The surface this binder covers combines a strand edge, two loops and one face of a helix. It belongs to a CarD-like protein from Butyrivibrio, and the sequence shown may be one domain of it. CarD-family proteins are bacterial transcription regulators that contact RNA polymerase.

Target sequence: MFQINDLVVYGKNGVCSVKGIGTLSLINNDRIYYTLVPVYNKEEIIYAPVENGRIVMREVISREDAKELIDIFPDLEETVVADERDRENCYKQTLLGCNCEKLASMIKTIYNRKCKRISEGKKVTVVDEKYFRQAEEQLFGELAFALDVDKTKISEMISERF

The binder is a 67-residue minibinder, with a long first helix, an acidic loop, a short strand and a second helix.

Starting binder sequence: QSIEELERELEELMRMISEIIEEEKEEQRDFLNDDDEDDDYFEYRISKDLIAQLQSLEERLRRARSQ

The two are predicted to dock like this:
């Protein structure tokens, strides 16, 4: 259970600060909620149920693990999608799982698919563009926070490892 | 500002917030591909501006009623 002032990763919302714990008069039920404020979108308040088995809530990646993930980024195995009809759902599940290494593999996979399609004179698919943007925002946001750098620096650091 | 006017403004704001909450529930159901009737899993994303407006109206109403 997290405490007030803890920093957590909460699903697709990324890194959030816990600002409160308690019932909400606004939602007229007896459930206990975290009051979360996303560190990169401080204009929003998120009320997340404390008892929630569907949305991942976890600690932010450590500085050391963030550095290691960036270092090994070029060596990550690509995401395997056995049936193309499942591709979008596979991307959705990776986003929901909030696993940094799997997100990194997904980003690498979509980037390589984009490069291949462009080399063949084709356009990048709508699904790949949508999920690439979301995966980058989610992963690079967390890595930037853990390393205390600007989000644009993460892309540069990864590119340097190739 | 009369108590009745403040109460009306509060009702209107609460209705707006309820509509936002219902839209977010529907979006989460669609994204999760979840037809479960249980709403216990849903998060609620609400702008700080709306929360600040609600708090302001509640405070103003509390003051008006105490006079």
């Amino acid at each position: 259970m997290f405490q007030i002032n803890d920093l957590v990763v909460y699903g697709k919302n990324g890194v959030c600060s816990v600002k409160g714990i308690g019932t909400l008069s606004l939602i007229n039920n007896d459930r206990i909620y975290y009051t979360l404020v996303p560190v990169y979108n401080k204009e929003e308040i998120i009320y997340a149920p404390v008892e929630n088995g569907r949305i991942v809530m976890r600690e932010v990646i450590s500085r050391e693990d963030a550095k290691e993930l960036i270092d090994i980024f070029p060596d990550l195995e690509e995401t395997v999608v056995a049936d193309e009809r499942d591709r979008e759902n596979c991307y959705k599940q990776t986003l929901l799982g909030c696993n940094c290494e799997k997100l990194a593999s997904m980003i690498k996979t979509i980037y390589n698919r984009k490069c291949k399609r462009i080399s063949e004179g084709k356009k990048v698919t709508v699904v790949d563009e949508k999920y690439f943007r979301q995966a980058e925002e989610q992963l690079f946001g967390e890595l930037a926070f853990a390393l205390d750098v600007d989000k644009t620096k993460i892309s540069e650091m990864i590119s340097e490892r190739f | 500002q009369s108590i009745e006017e403040l109460e009306r403004e509060l009702e209107e704001l609460m209705r707006m917030i309820s509509e936002i909450i219902e839209e977010e529930k529907e979006e989460q159901r669609d994204f999760l591909n979840d037809d479960d009737e249980d709403d216990d899993y849903f998060e609620y994303r609400i702008s700080k501006d709306l929360i600040a407006q609600l708090q302001s109206l509640e405070e103003r109403l509390r003051r008006a009623r105490s006079q």

On the target, Leu26, Ile27, Ile45 and Tyr47 offer greasy and aromatic surface, Arg31 and Arg54 carry positive charge in the loops, and Glu43 and Glu44 add negative charge along the strand. Leu96 lies on the helix, with Lys92 close by.

All structures and binding effects described here are computed from models, and no experiment has tested them. Each trial alters the template, meaning the best design so far. Try to guess each outcome from the chemistry before reading on.

### Trial 1: position 46

The change is isoleucine 46 to alanine, in the binder's strand. Ile46 lies against the target's Tyr47, and its backbone hydrogen-bonds with the backbone of the target's Ile45.

According to the prediction, the alanine variant binds the target worse than the template, which stays as it was. The model gives no dependable placement for Ala46. A likely reason is that alanine's small side chain offers less greasy surface to Tyr47.

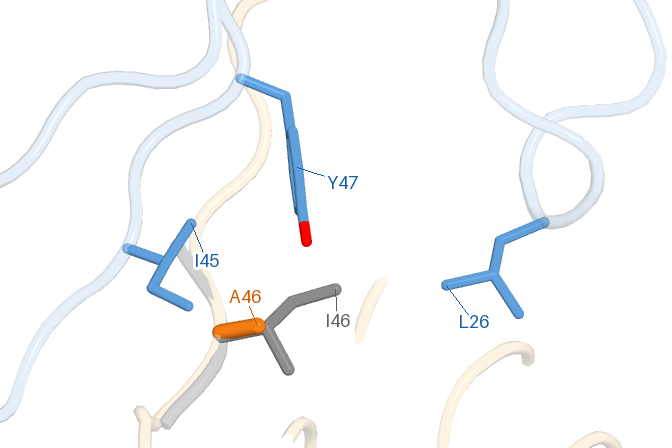
Isoleucine 46 to alanine near the target's Leu26, Ile45 and Tyr47, with the old side chain gray, the new one orange and the target's residues blue. Dashes in these pictures mark polar contacts in a single prediction; the text follows the consensus of the predictions, so the two can differ.

### Trial 2: positions 41 and 42

Two changes come together in the binder's loop: tyrosine 41 to threonine and phenylalanine 42 to lysine. Tyr41 rests on the target's Arg54, while Phe42 makes only slight contact with the target's Tyr33, Tyr47 and Pro49.

In simulations of the complex, the double variant is predicted to bind less favorably than the template, which is kept. Neither new side chain settles reliably. The pair removes two aromatic rings, which may be the cost, but the two effects cannot be separated.

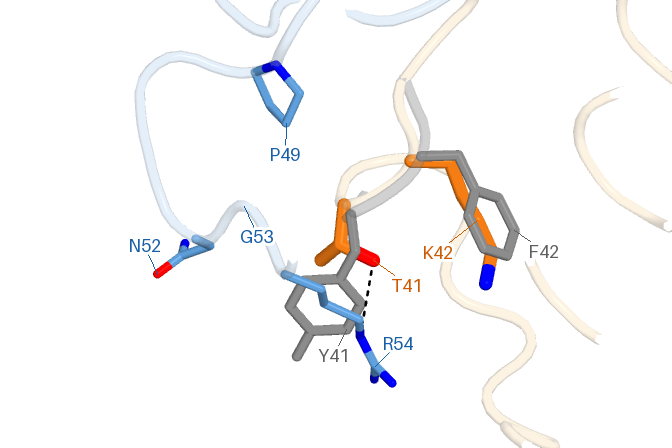
Tyrosine 41 to threonine and phenylalanine 42 to lysine, near the target's Pro49, Asn52, Gly53 and Arg54.

### Trial 3: positions 40 and 41

The changes are aspartate 40 to histidine and tyrosine 41 to phenylalanine, both in the loop. Asp40 forms a salt bridge with the target's Arg31, and Tyr41 covers the target's Arg54.

The double variant shows essentially unchanged predicted binding, so the template stays. His40 still touches Arg31 but without the salt bridge, and Phe41 still covers Arg54. The binder's Asp36 also loses its salt bridge with Arg54. These contacts do not explain why the losses appear to cost nothing.

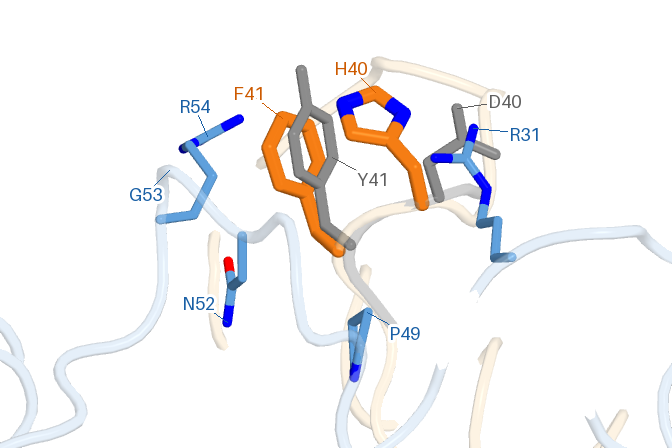
Aspartate 40 to histidine and tyrosine 41 to phenylalanine, near the target's Arg31, Pro49, Asn52, Gly53 and Arg54.

### Trial 4: positions 43 and 46

Here glutamate 43 becomes lysine and isoleucine 46 becomes tyrosine. Glu43, at the end of the loop, hydrogen-bonds to the target's Tyr10 and Asn13. Ile46 has the strand contacts with Ile45 and Tyr47 described in the first trial.

According to the prediction, this variant binds the target much worse than the template, which is unchanged. Neither new residue has a trustworthy position. Reversing the charge at 43 may contribute, but this pair cannot show which change does the harm.

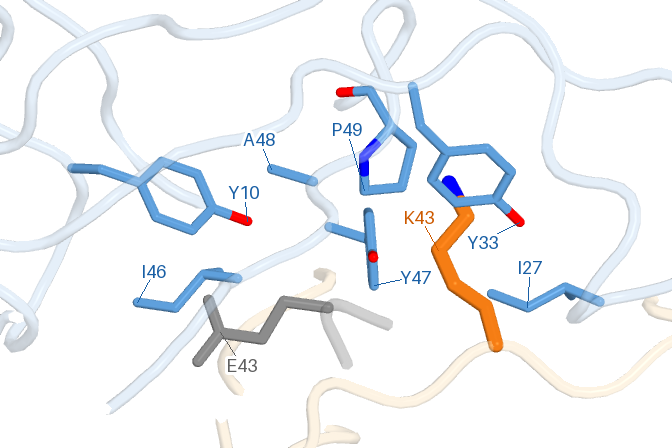
Glutamate 43 to lysine, laid onto the earlier design's pose, near the target's Tyr10, Ile27, Tyr33, Ile46, Tyr47, Ala48 and Pro49.

### Trial 5: positions 32 and 41

The changes are leucine 32 to tyrosine, near the end of the first helix, and tyrosine 41 to valine in the loop. Leu32 sits against the target's Leu96, and Tyr41 against the target's Arg54.

In simulations of the complex, the pair is predicted to bind about as favorably as the template, which stays. Tyr32 keeps Leu96 and adds Arg54, while Val41 moves to the target's Asn52. The larger side chain at 32 may make up for the smaller one at 41.

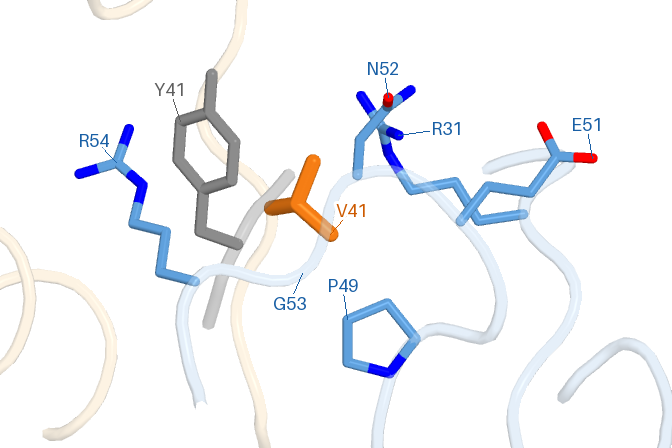
Tyrosine 41 to valine, near the target's Arg31, Pro49, Glu51, Asn52, Gly53 and Arg54.

### Trial 6: position 45

The change is arginine 45 to tryptophan, in the binder's strand. Arg45 lies along the target's Ile46.

The tryptophan variant shows poorer predicted binding, and the template stays. The model does not place Trp45 with any certainty, so the contacts leave the reason open.

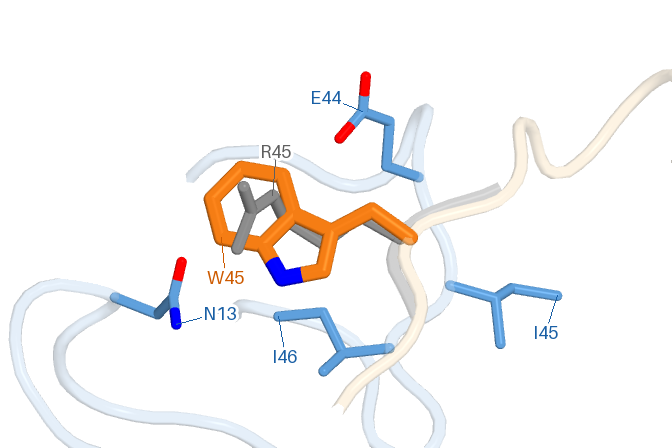
Arginine 45 to tryptophan, near the target's Asn13, Glu44, Ile45 and Ile46.

### Trial 7: position 21

The change is isoleucine 21 to methionine, in the first helix. Ile21 has no lasting contact with the target.

According to the prediction, the methionine variant binds the target better than the template, and it becomes the new template. Met21 now touches the target's Ile27, although the binder's Asp36 loses its salt bridge with Arg54. The longer, flexible, greasy side chain probably helps by reaching Ile27.

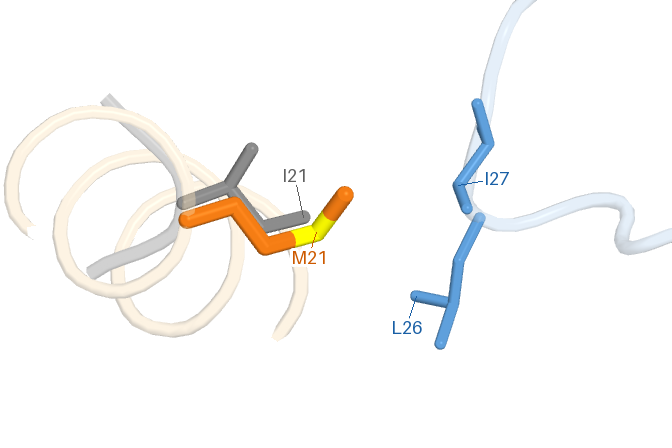
Isoleucine 21 to methionine, near the target's Leu26 and Ile27.

### Trial 8: position 44

With Met21 in place, tyrosine 44 changes to lysine. Tyr44, in the binder's strand, touches the target's Ile27 and Tyr47, and its backbone hydrogen-bonds with the backbone of Tyr47.

In simulations of the complex, the lysine variant is predicted to bind far less favorably than the template, which is kept. Lys44 retains all these contacts, and the binder's Tyr41 gains some, but Glu43 loses its hydrogen bond to Tyr10. A charged chain is probably a poorer partner than an aromatic ring for this greasy surface.

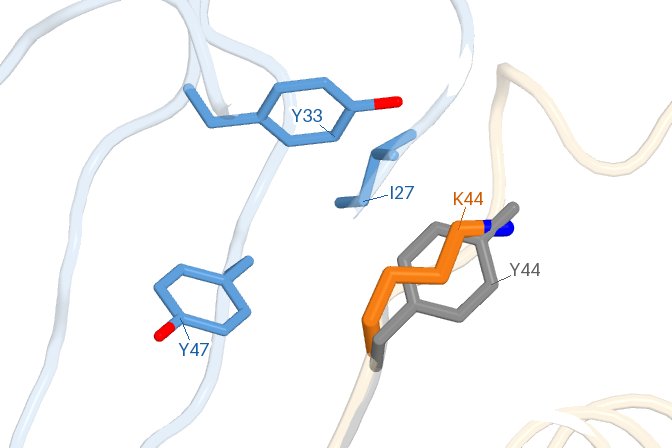
Tyrosine 44 to lysine, near the target's Ile27, Tyr33 and Tyr47.

### Trial 9: positions 14 and 31

Two changes fall in the first helix: methionine 14 to lysine and phenylalanine 31 to valine. Met14 sits on the target's Leu26, and Phe31 spans the target's Lys12, Lys92 and Leu96.

The double variant shows poorer predicted binding, so the template stays. Lys14 has no stable contact with the target, and Val31 only grazes Leu96. Less greasy surface at both places is a plausible cause, though their shares are unknown.

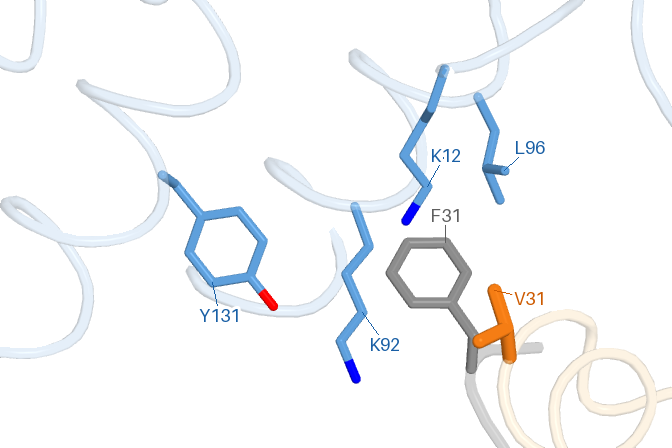
Phenylalanine 31 to valine, near the target's Lys12, Lys92, Leu96 and Tyr131.

### Trial 10: position 28

The change is glutamine 28 to glutamate, in the first helix. Gln28 has no consistent contact with the target.

According to the prediction, the glutamate variant binds the target worse than the template, which is unchanged. Yet Glu28 forms a salt bridge with the target's Lys12, and Asp36 regains its own with Arg54. The contacts do not explain the result, a reminder that an added salt bridge does not guarantee a gain.

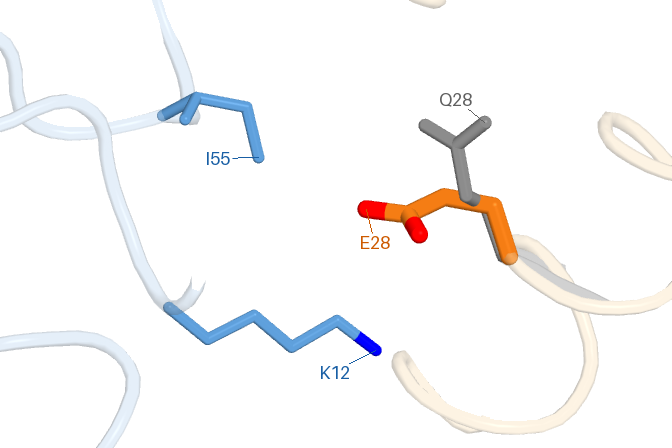
Glutamine 28 to glutamate, near the target's Lys12 and Ile55.

### Trial 11: position 44

Tyrosine 44 now changes to glycine. As before, Tyr44 touches the target's Ile27 and Tyr47 and pairs with Tyr47 through its backbone.

In simulations of the complex, the glycine variant is predicted to bind far less favorably than the template, which stays. The backbone pairing survives, but the side-chain contacts are gone, and the binder's Ile17 also loses Leu26. Losing the ring is the likely main cost, and backbone pairing alone does not seem to make up for it.

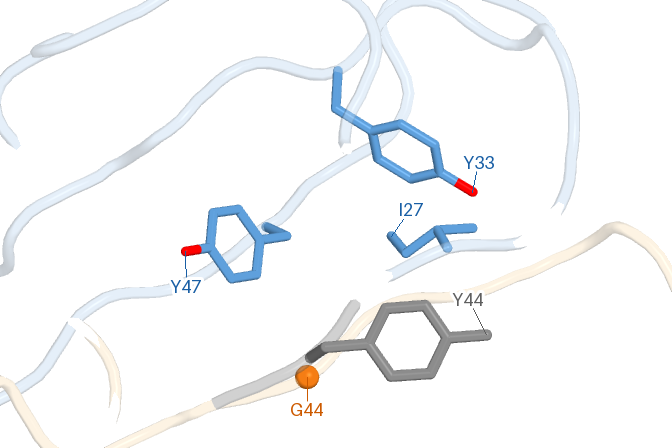
Tyrosine 44 to glycine, near the target's Ile27, Tyr33 and Tyr47.

### Trial 12: position 45

Arginine 45 to tryptophan returns, this time alongside Met21. In this template Arg45 hydrogen-bonds to the target's Asn13 and lies against the target's Glu44 and Ile46.

The tryptophan variant shows much poorer predicted binding, and the template is kept. Trp45 keeps the hydrogen bond to Asn13 and touches Ile46, but it loses Glu44, and the binder's Asp40 loses its salt bridge with Arg31. Giving up a positive charge beside Glu44 may be part of the cost.

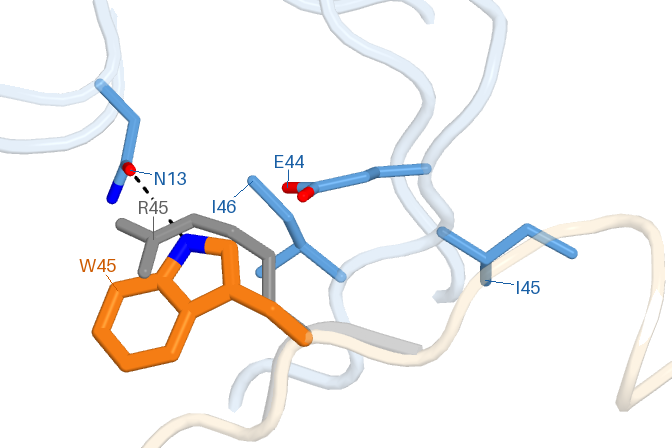
Arginine 45 to tryptophan in the later template, near the target's Asn13, Glu44, Ile45 and Ile46.

### Trial 13: position 31

The change is phenylalanine 31 to arginine. Phe31, late in the first helix, covers the target's Lys12, Lys92 and Leu96.

According to the prediction, the arginine variant binds the target worse than the template, which stays. Arg31 of the binder holds no stable contact, and its neighbor Leu32 loses Leu96. A positive chain is probably unwelcome beside two lysines.

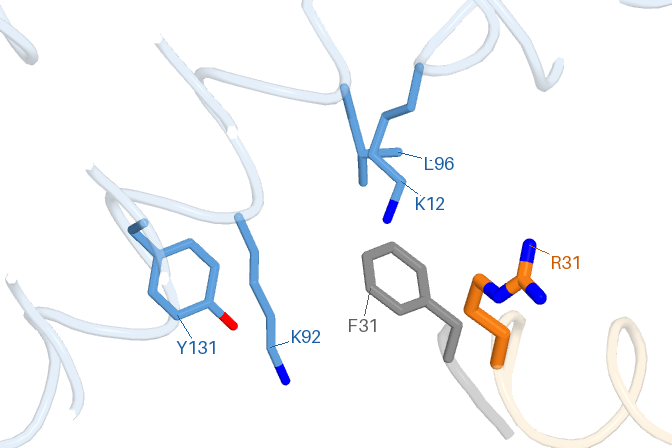
Phenylalanine 31 to arginine in the binder, near the target's Lys12, Lys92, Leu96 and Tyr131.

### Trial 14: positions 21 and 46

The changes are methionine 21 to tyrosine and isoleucine 46 to glycine. Met21 touches the target's Ile27, and Ile46 the target's Tyr47, with backbone pairing to Ile45.

In simulations of the complex, the pair is predicted to bind far less favorably than the template, which is unchanged. Neither residue is placed reliably. Glycine has no side chain to offer Tyr47, a probable loss, but the part played by Tyr21 remains unknown.

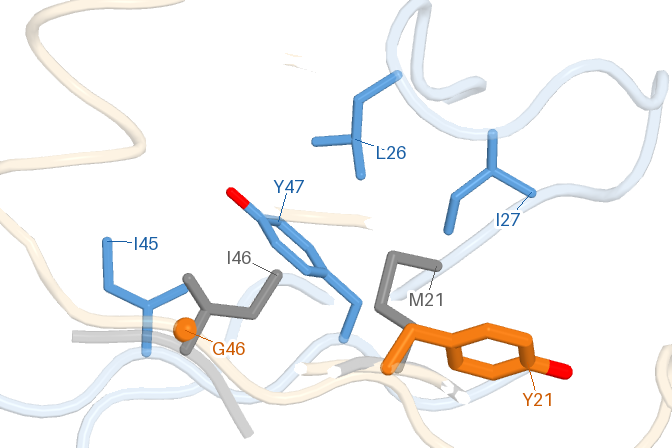
Methionine 21 to tyrosine and isoleucine 46 to glycine, near the target's Leu26, Ile27, Ile45 and Tyr47.

### Trial 15: position 34

The change is aspartate 34 to glutamate, in the loop. Asp34 forms a salt bridge with the target's Arg54.

The glutamate variant shows practically unchanged predicted binding, so the template stays. Glu34 keeps the salt bridge, which fits the result: the charge is the same and the chain only slightly longer.

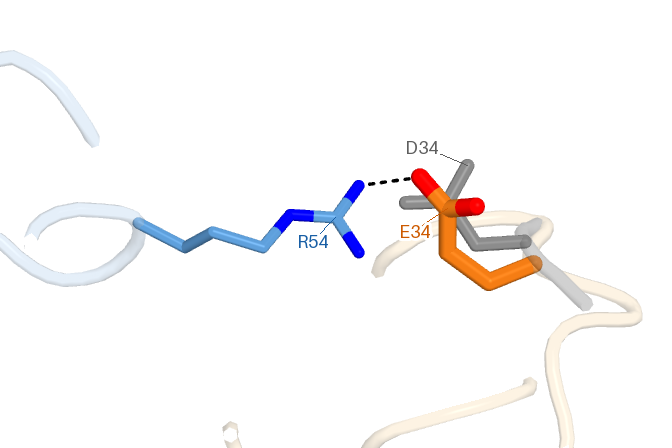
Aspartate 34 to glutamate, near the target's Arg54.

### Trial 16: position 45

Arginine 45 now changes to glutamate. Arg45 hydrogen-bonds to the target's Asn13 and lies against Glu44 and Ile46.

According to the prediction, the glutamate variant binds the target much worse than the template, which is kept. Glu45 sits close to Glu44, and the hydrogen bond to Asn13 is gone. The binder's Lys48 also loses contact with Val37 and Lys42. Repulsion between like charges is the likely reason.

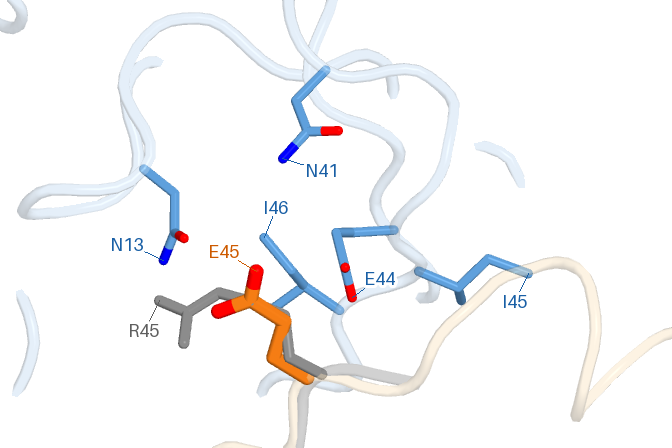
Arginine 45 to glutamate, near the target's Asn13, Asn41, Glu44, Ile45 and Ile46.

### Trial 17: position 43

Glutamate 43 changes to lysine, this time alone. Glu43 hydrogen-bonds to the target's Tyr10 and Asn13.

In simulations of the complex, the lysine variant is predicted to bind far less favorably than the template, which stays. Lys43 still touches Tyr10 and reaches Ile55, but both hydrogen bonds are lost, probably the main cost.

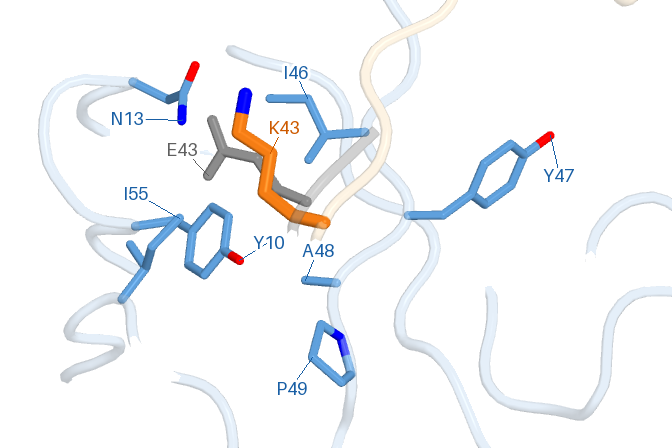
Glutamate 43 to lysine, near the target's Tyr10, Asn13, Ile46, Tyr47, Ala48, Pro49 and Ile55.

### Trial 18: position 46

The change is isoleucine 46 to phenylalanine. Ile46 touches the target's Tyr47 and pairs with Ile45 through its backbone.

The phenylalanine variant shows better predicted binding and becomes the new template, carrying Met21 and Phe46. Phe46 keeps both contacts and adds the target's Leu26, while the binder's Tyr44 loses Tyr47. The larger greasy ring probably helps by covering more of this surface.

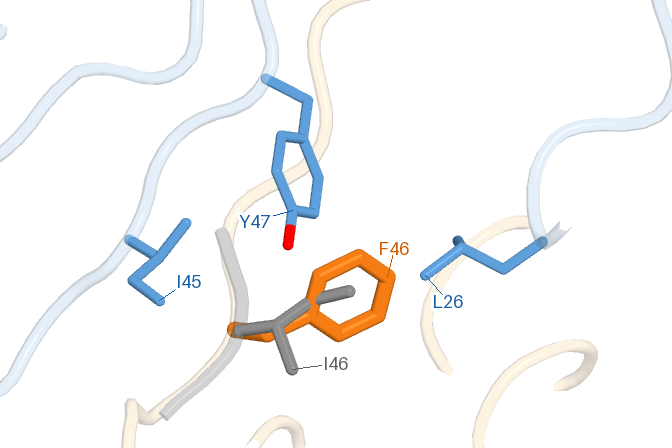
Isoleucine 46 to phenylalanine, near the target's Leu26, Ile45 and Tyr47.

### Trial 19: positions 28 and 43

The changes are glutamine 28 to glutamate and glutamate 43 to threonine. Gln28 has no steady partner on the target, and Glu43 hydrogen-bonds to Tyr10 and Asn13.

According to the prediction, the double variant binds the target better than the template and replaces it. Glu28 now touches the target's Ile55. Thr43 keeps Tyr10 but gives up Asn13, while the binder's Tyr41 gains a hydrogen bond to Arg31 and Met14 loses Leu26. The contacts do not show which change matters more.

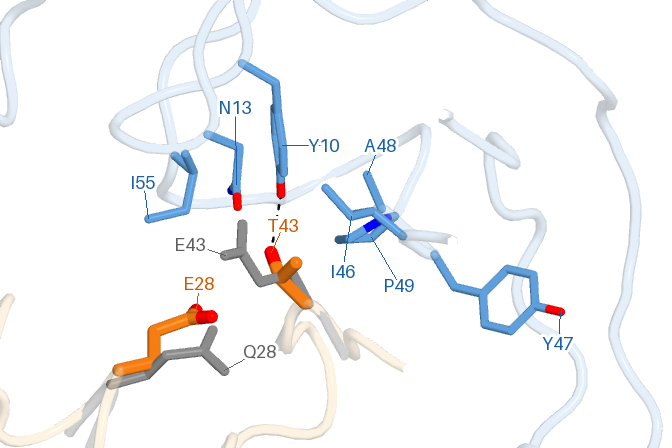
Glutamine 28 to glutamate and glutamate 43 to threonine, near the target's Tyr10, Asn13, Ile46, Tyr47, Ala48, Pro49 and Ile55.

### The final design

The last template is the overall best, and it is predicted to bind far better than the start. It carries Met21, Glu28, Thr43 and Phe46.

Final binder sequence: QSIEELERELEELMRMISEIMEEEKEEERDFLNDDDEDDDYFTYRFSKDLIAQLQSLEERLRRARSQ

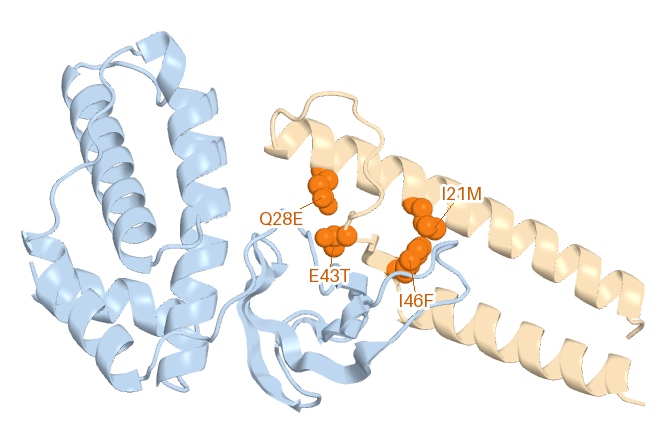
The whole final complex, with the target pale blue, the binder pale orange and the side chains that differ from the start shown as orange spheres.

### What this target wants from a binder

The predictions favor a greasy, well-filled center. Position 46 wants a large hydrophobic side chain: phenylalanine improves on isoleucine, and alanine falls short. Glycine and tyrosine fared badly there too, but only alongside other changes. Position 44 wants tyrosine, against the target's Ile27, since neither lysine nor glycine replaces it. At 21, methionine reaches Ile27 where isoleucine does not.

On the first helix, position 31 favors phenylalanine against Leu96. Arginine is worse, and valine was worse in a pair.

Around this center, polarity and charge need matching. Position 45 favors arginine, near the target's Asn13 and Glu44; avoid glutamate and tryptophan. Position 43 favors a side chain that hydrogen-bonds to Tyr10, and lysine is best avoided. Threonine works there together with Glu28, although Glu28 alone looked worse in an earlier template, so the two are best treated as a pair.

The acidic loop suits the target's Arg31 and Arg54, and either acid serves at 34. Positions 32, 40 and 41 tolerated some paired changes, so their individual needs remain uncertain.